# Side-chain requirements of a minibinder against a mycobacterial immunity protein

The surface covered by the binder, on an Immunity protein 63 domain-containing protein from Mycobacterium, had three parts. A central helix ran from acidic residues into a stretch of small side chains. On one side lay strands bearing mixed charges and a tyrosine, and on the other a patch of proline, arginine and methionine.

Target sequence: MVEDKTAHLQSEVNRIAALLNARPIQAGVVLKDDDRNVYIDDDGRYHYDYWERGRQRVDHVGDIDEALYWFACDIAFDIGGSYAARHRPRDQDPRILMWAKQYEVLNRVNPDWAARCVRETAELLRRWGKHDDVALLPNIPGRDG

Starting sequence of the 63-residue helical minibinder: GIKEEFKEIIRKRFGDVPAEFSDEDVRAFIDVLLFLGKTEGRLRRFLDEITAEELREAIENAR

This is the structural model for those sequences.
């Protein structure tokens, strides 16, 4: 049943949030005002989505591991950005510190997810023609292709 | 727009009339936050969670 699966989803969200030292979110509820959501649709597919003032900005759909991966990545990205905003060296691209912190905190949750996130970010940068920016990411196997 | 909205939120946070920071300094900091992917909701959460002392230091570093 979706209710049983939502309880399990909630348990996993709580575990990941604790490892990230972040507040968990309520699974199975969709809030549309500056909110992150994890839930299961009527077809049994798992969602991680993000809303700003009534507009859905992202919607990642897959199995439970995919939804949890995107939840963790988004929280870690936000942690990294906040860290970089507070602590960046004056003459350094702030994304270096942001992506390094994101990688660091994701390693607390799942080292494979941390590496995957770097590889996916690198792929996105290459697709957008930002090849030089790939060097700003943590230097892990598979970053460069 | 969003820069002016969050500039005003920051100004309320400091409450400082002889402002340590010009409007240009505050906007530069918001530009850094936007560059780091702090969209509207993320930006609001950042400002809700940061202390005034941390915010002052962060804006100074963005100058």

All structures and outcomes described here were computed rather than measured, by predicting each complex and assessing its interface. Each variant was made from the current lead, the best design up to that point, and compared with it.

## Helices 3 and 4 and their surroundings

As long as R42Y and R44I were included in helix 4, the binder was predicted to fall far short of the starting design. R42 had packed against target Y50 and D78 and formed a salt bridge with D74, while R44 had paired with target D34. No reliable binding mode emerged, plausibly because neutral side chains could not complement these aspartates.

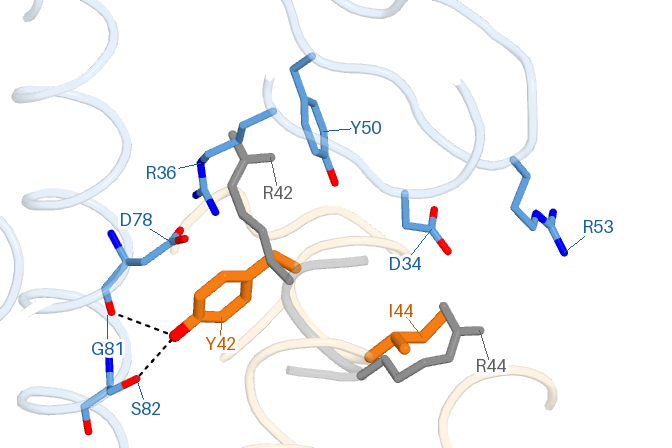
R42Y and R44I near target D34, Y50 and D78, with old side chains in gray, new ones in orange and target residues in blue. In every panel, a dashed line is a polar contact in that particular model; the discussion ignores those that don't recur across predictions.

In the presence of F35S and L36K, in helix 3, modelled binding appeared greatly diminished. Both original residues had rested on target P94 and R95, and L36 had also reached target G81, A84, A85 and M98. The binder's placement became uncertain, suggesting that this largely nonpolar surface was poorly served by the polar pair.

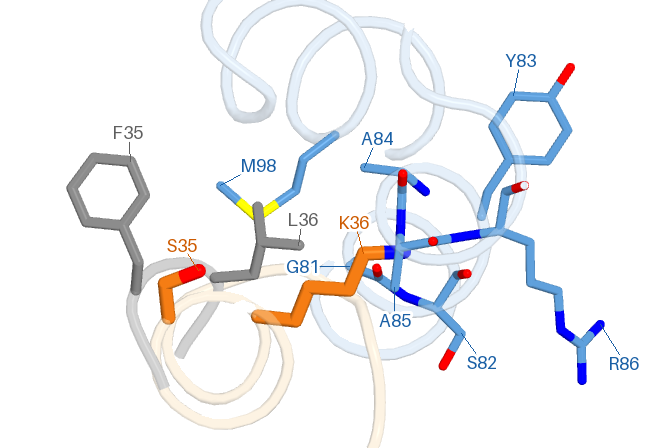
F35S and L36K, laid onto the earlier design's pose, near target G81, A84, A85 and M98.

With the current lead as the baseline, E40Q and F46W in helix 4 sharply lowered predicted affinity. E40 had formed a salt bridge with target R53, and F46 had lain against target S82 and A85. The binder adopted a different pose, in which Q40 only grazed target R57, V58 and D74, and W46 found no lasting partner. Tryptophan may have been too large for the original site, although the lost charge could also have mattered.

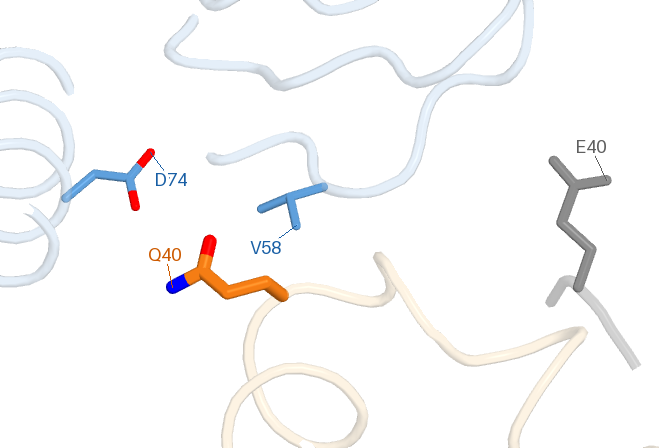
E40Q near target V58 and D74, with the old binder laid onto the new pose.

With K38L, in the loop before helix 4, and F46Q included, the binder was expected to underperform the current lead by a wide margin. K38 had formed a salt bridge with target D78 and hydrogen bonds to that residue's backbone and to target S82. Leucine could supply none of these, and glutamine removed the neighbouring F46 ring. Either loss might explain why the variant could not be docked convincingly.

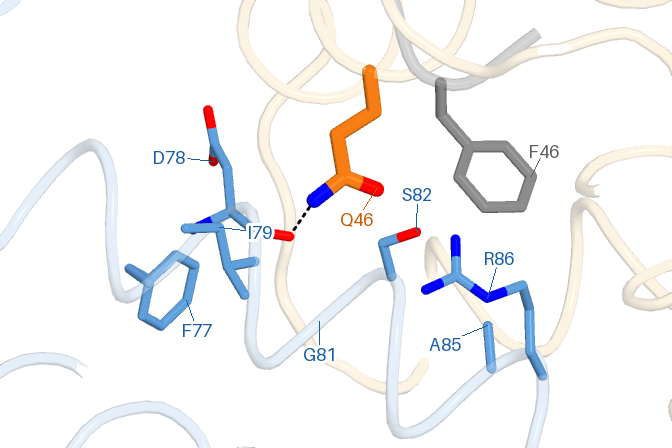
F46Q beside target G81, S82 and A85.

In the presence of R45H in helix 4 and N61A in helix 5, predicted binding appeared much weaker, with no dependable pose. R45 had paired with target D78 despite the nearby positive charge of target R36, whereas N61 had only brushed target R86, R88 and R90. Replacing the arginine with a shorter, mostly neutral histidine was the likelier cause.

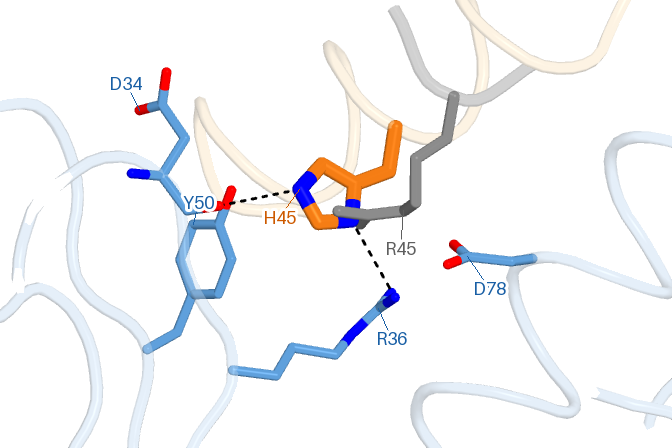
R45H among target D34, R36, Y50 and D78.

Relative to the current lead, R44Y and N61E greatly lowered computed affinity and left the binder's position unresolved. Tyrosine could not reproduce the salt bridge from R44 to target D34. Because N61 had made only marginal contact, that loss offered the simpler explanation, though it was not tested alone.

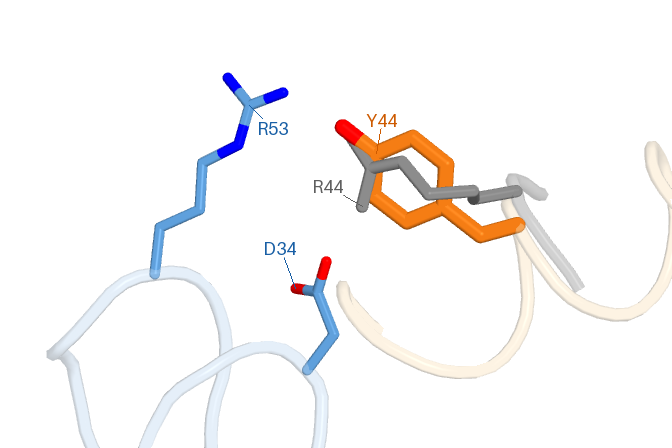
R44Y, laid onto the earlier design's pose, with target D34 and R53.

As long as it carried E5I in helix 1 and G37I in the loop after helix 3, the binder was predicted to trail the current lead badly. E5 had formed a salt bridge with target R53, and G37 had skimmed target F77. No credible complex resulted, perhaps because the charge pair was gone or because isoleucine could not adopt a turn accessible to glycine.

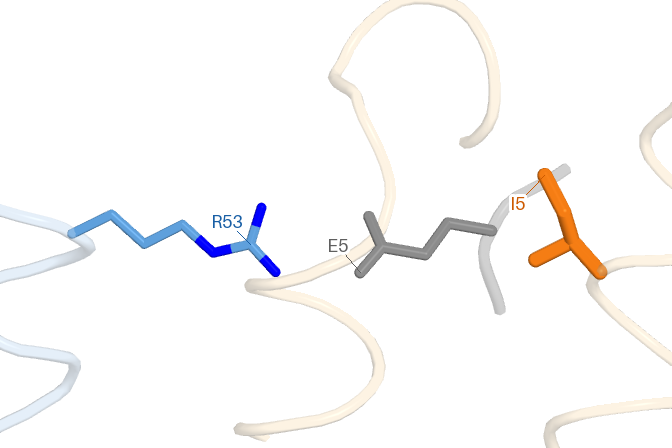
E5I, laid onto the earlier design's pose, opposite target R53.

## Along the target's central helix

In the presence of K38Y and the helix 5 mutation E57Q, modelled binding appeared enhanced, and this variant became the current lead. Y38 gave up the lysine's salt bridge but kept a hydrogen bond to the backbone of target D78, laying its ring against target F77 and G81. Glycine leaves a helix surface open, which may have suited a flat ring. Q57 packed against target R86, where E57 had made no stable contact. Binder R42 also gained a salt bridge to target D78, possibly compensating for the lysine.

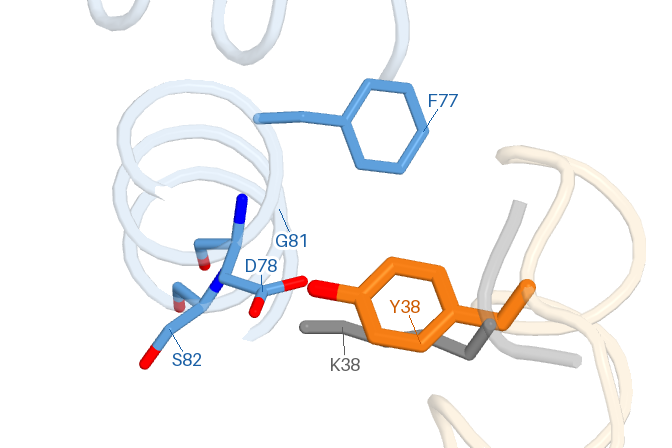
K38Y with target F77, D78, G81 and S82.

With this new lead as the baseline, E54W and N61E in helix 5 lowered predicted affinity. W54 retained packing against target R86 and added S82. E61 gained a salt bridge with target R86 and a hydrogen bond to H87, but lost the bonds that N61 made in this lead to the target backbone at A85 and R88. The new contacts may not have repaid that loss or the added bulk.

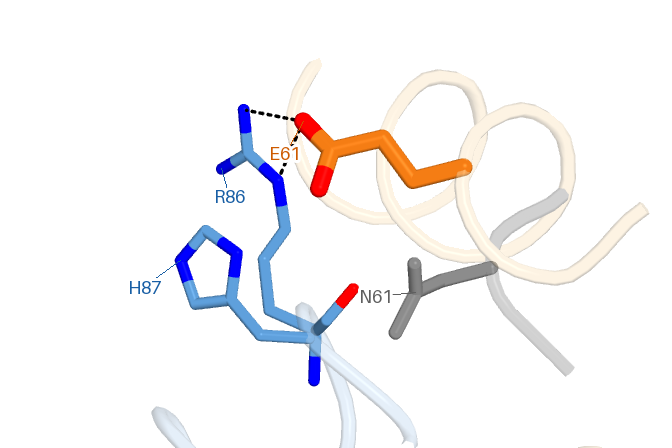
N61E near target R86 and H87, with the old binder laid onto the new pose.

When R42K and R45E were included, the binder was expected to perform far below the current lead. R42 had bridged target D74 and D78, and R45 had also paired with D78. Lysine kept the charge without arginine's broad hydrogen-bonding group, while glutamate brought a negative charge toward the aspartates. Both changes could have contributed to the absence of a well-defined pose.

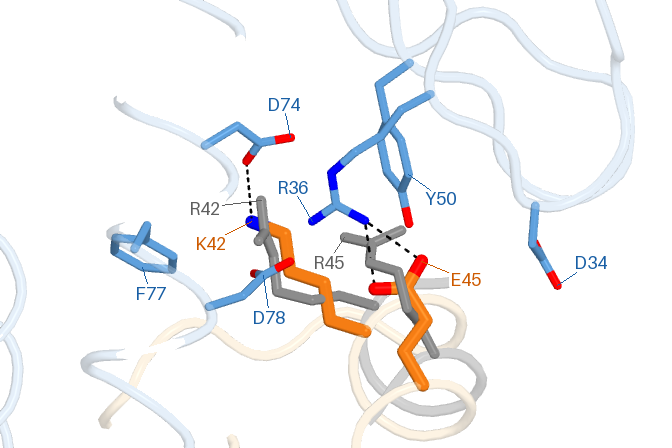
R42K and R45E near target R36, D74, F77 and D78.

In the presence of R44K and the helix 5 mutation A62M, computed binding appeared severely diminished. K44 preserved the salt bridge with target D34, and M62 made glancing contact with target R88 and R90, where alanine had no steady partner. The pose shifted, however: binder E54 and Q57 left target R86, and Y38 lost its hydrogen bond to the target backbone. The local contacts did not reveal which mutation caused the movement.

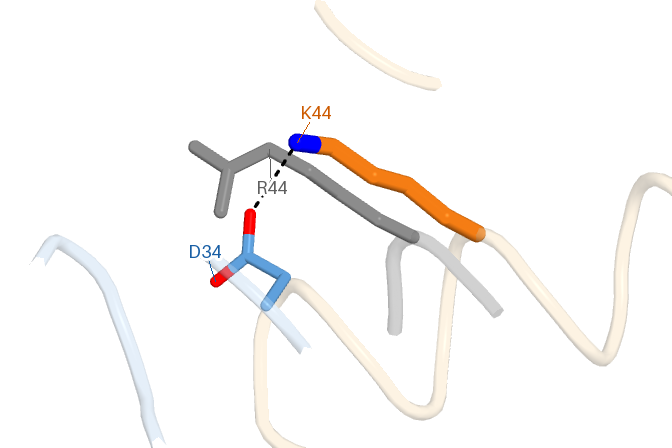
R44K beside target D34.

Against the current lead, F29L and F35D in helix 3 kept predicted affinity near baseline, and the lead was unchanged. F35 had covered target D93, P94 and R95, whereas D35 scarcely reached R95. L29 lightly touched target A85, while F29 had lacked a consistent contact. The contacts did not explain why losing the aromatic packing cost so little.

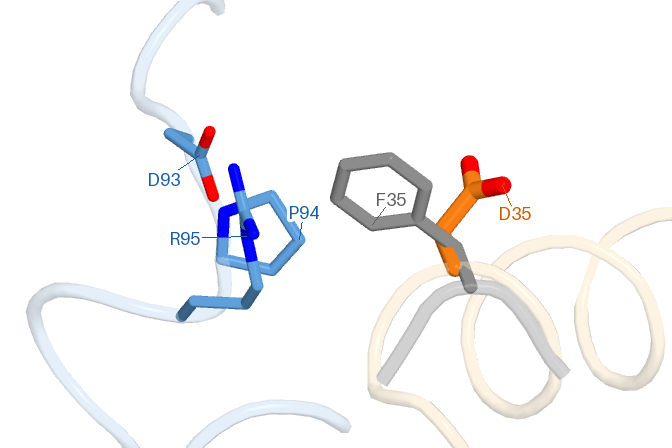
F35D with target D93, P94 and R95.

As long as R45E and E54Y were present, the binder was predicted to lag far behind the current lead, and it could not be placed reliably. R45 had paired with target D78, and E54 had packed against target R86. This further setback on replacing R45 pointed to a need for positive charge there, although the tyrosine may have contributed.

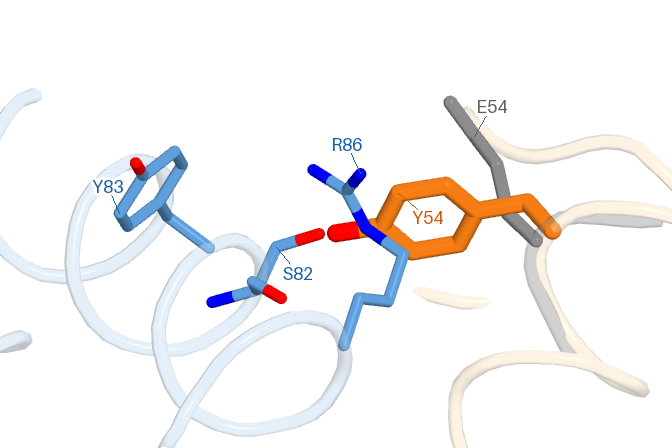
E54Y, laid onto the earlier design's pose, near target S82, Y83 and R86.

In the presence of F46I and Q57R, modelled binding appeared greatly reduced, without a trustworthy pose. F46 had rested on target S82, and Q57 on target R86. Arginine could have been repelled by R86, while branched isoleucine, like tryptophan and glutamine earlier, may have fitted the shallow site less well than phenylalanine.

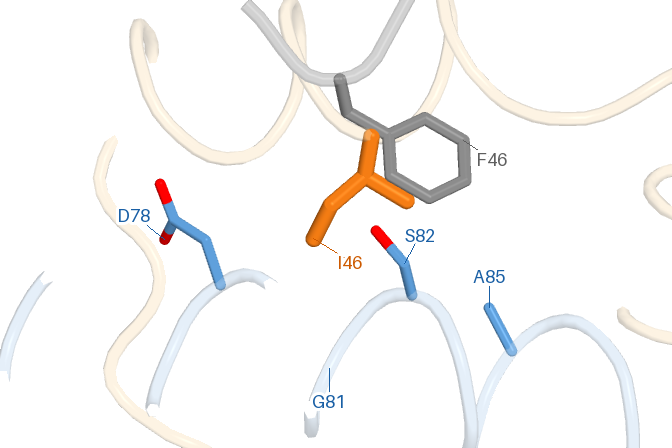
F46I beside target D78, G81, S82 and A85.

## The target's strands and proline patch

With the current lead as the baseline, E40L and E49D in helix 4 raised predicted affinity, and both were carried forward. In that lead, E40 had only grazed target E52. L40 packed against target D34, E52 and R53 and restored a hydrogen bond from its own backbone to E52, perhaps because an uncharged residue could approach the carboxylates more easily. The earlier E40Q variant cautioned that removing the charge might not suffice. D49, meanwhile, turned a faint contact with target R23 into a salt bridge.

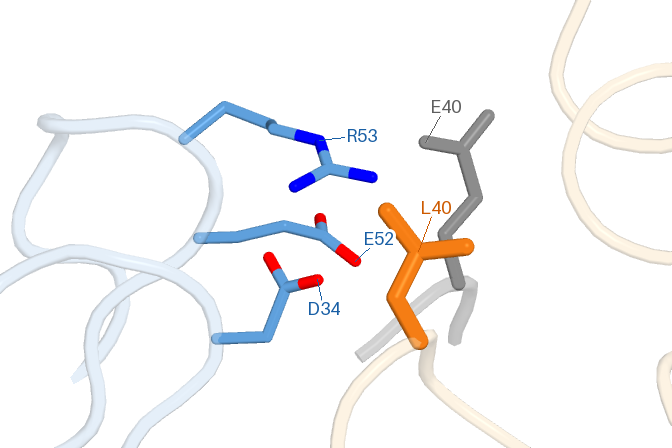
E40L with target D34, E52 and R53.

With F35D and the helix 5 mutation A58S included, the binder was expected to underperform the current lead. D35 again surrendered the packing against target D93, P94 and R95. A58 had packed against target R86, but S58 merely brushed A85 and R86. Reduced nonpolar contact at either site could account for the decline.

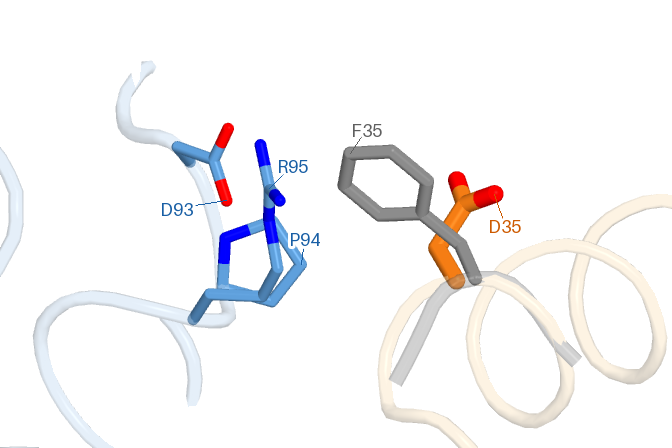
F35D near target D93, P94 and R95.

In the presence of the loop mutation F21Y and of F29L, predicted binding appeared enhanced, making this variant the current lead. Neither position held a stable target contact before or after, so the effect was presumably indirect. Binder R42 and N61 gained hydrogen bonds to the target backbone at D74 and A85, respectively, while Y38 lost one to target G81. A benefit from F29L could also explain why F35D had been tolerated alongside it, but no variant isolated that effect.

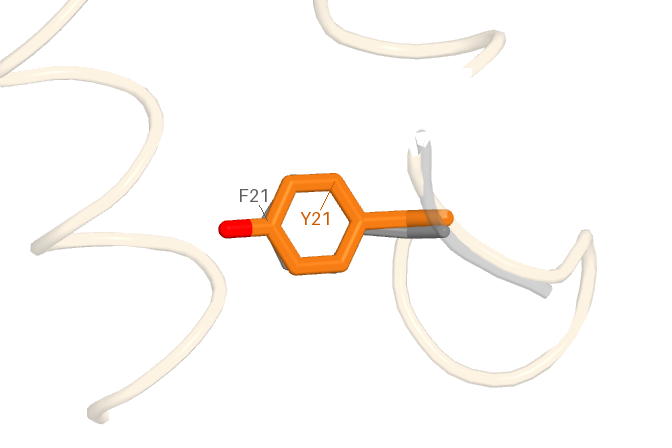
F21Y, with no target residue close enough to be drawn.

Compared with the current lead, the loop mutations T39I and I50S steeply lowered computed affinity, and no clear binding mode remained. T39 had both packed against and hydrogen-bonded to target Y50, and isoleucine lacked its hydroxyl. I50 had made only slight contact with target S82 and R86, so any harm from serine may have arisen within the binder's own fold.

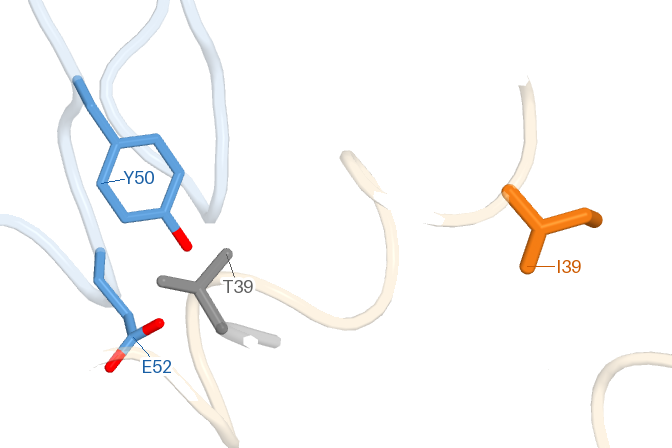
T39I, laid onto the earlier design's pose, beside target Y50 and E52.

## The interface as a whole

The best design combined F21Y, F29L, K38Y, E40L, E49D and E57Q, and was predicted to bind far better than the starting design, with a confidently modelled interface.

Final sequence: GIKEEFKEIIRKRFGDVPAEYSDEDVRALIDVLLFLGYTLGRLRRFLDDITAEELRQAIENAR

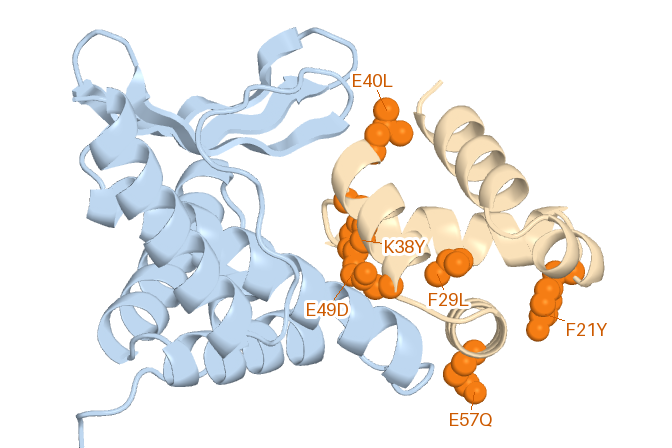
The whole final complex, with the target in pale blue, the binder in pale orange and side chains that differ from the start as orange spheres.

The predictions favored arginines at binder positions 42 and 45, facing the target's D74 and D78 region, and at 44, facing target D34. Around them, acidic residues at binder positions 5, 49 and 54 met target R53, R23 and R86, respectively. Along the central helix, the preferred design placed tyrosine at 38 and phenylalanine at 46 over the small target residues G81, S82 and A85, with asparagine at 61 bonding to the target backbone. The strands were best matched by threonine at 39, against target Y50, and leucine at 40. Hydrophobic residues at binder positions 32, 35 and 36 covered the patch around target P94.

Because mutations came in pairs, these individual preferences remained inferences. Within that limit, the predictions favored keeping the helix 4 arginines, even over lysine, and avoiding replacement of binder F46, bulk at G37, loss of the T39 hydroxyl, and polar substitutions at F35 and L36.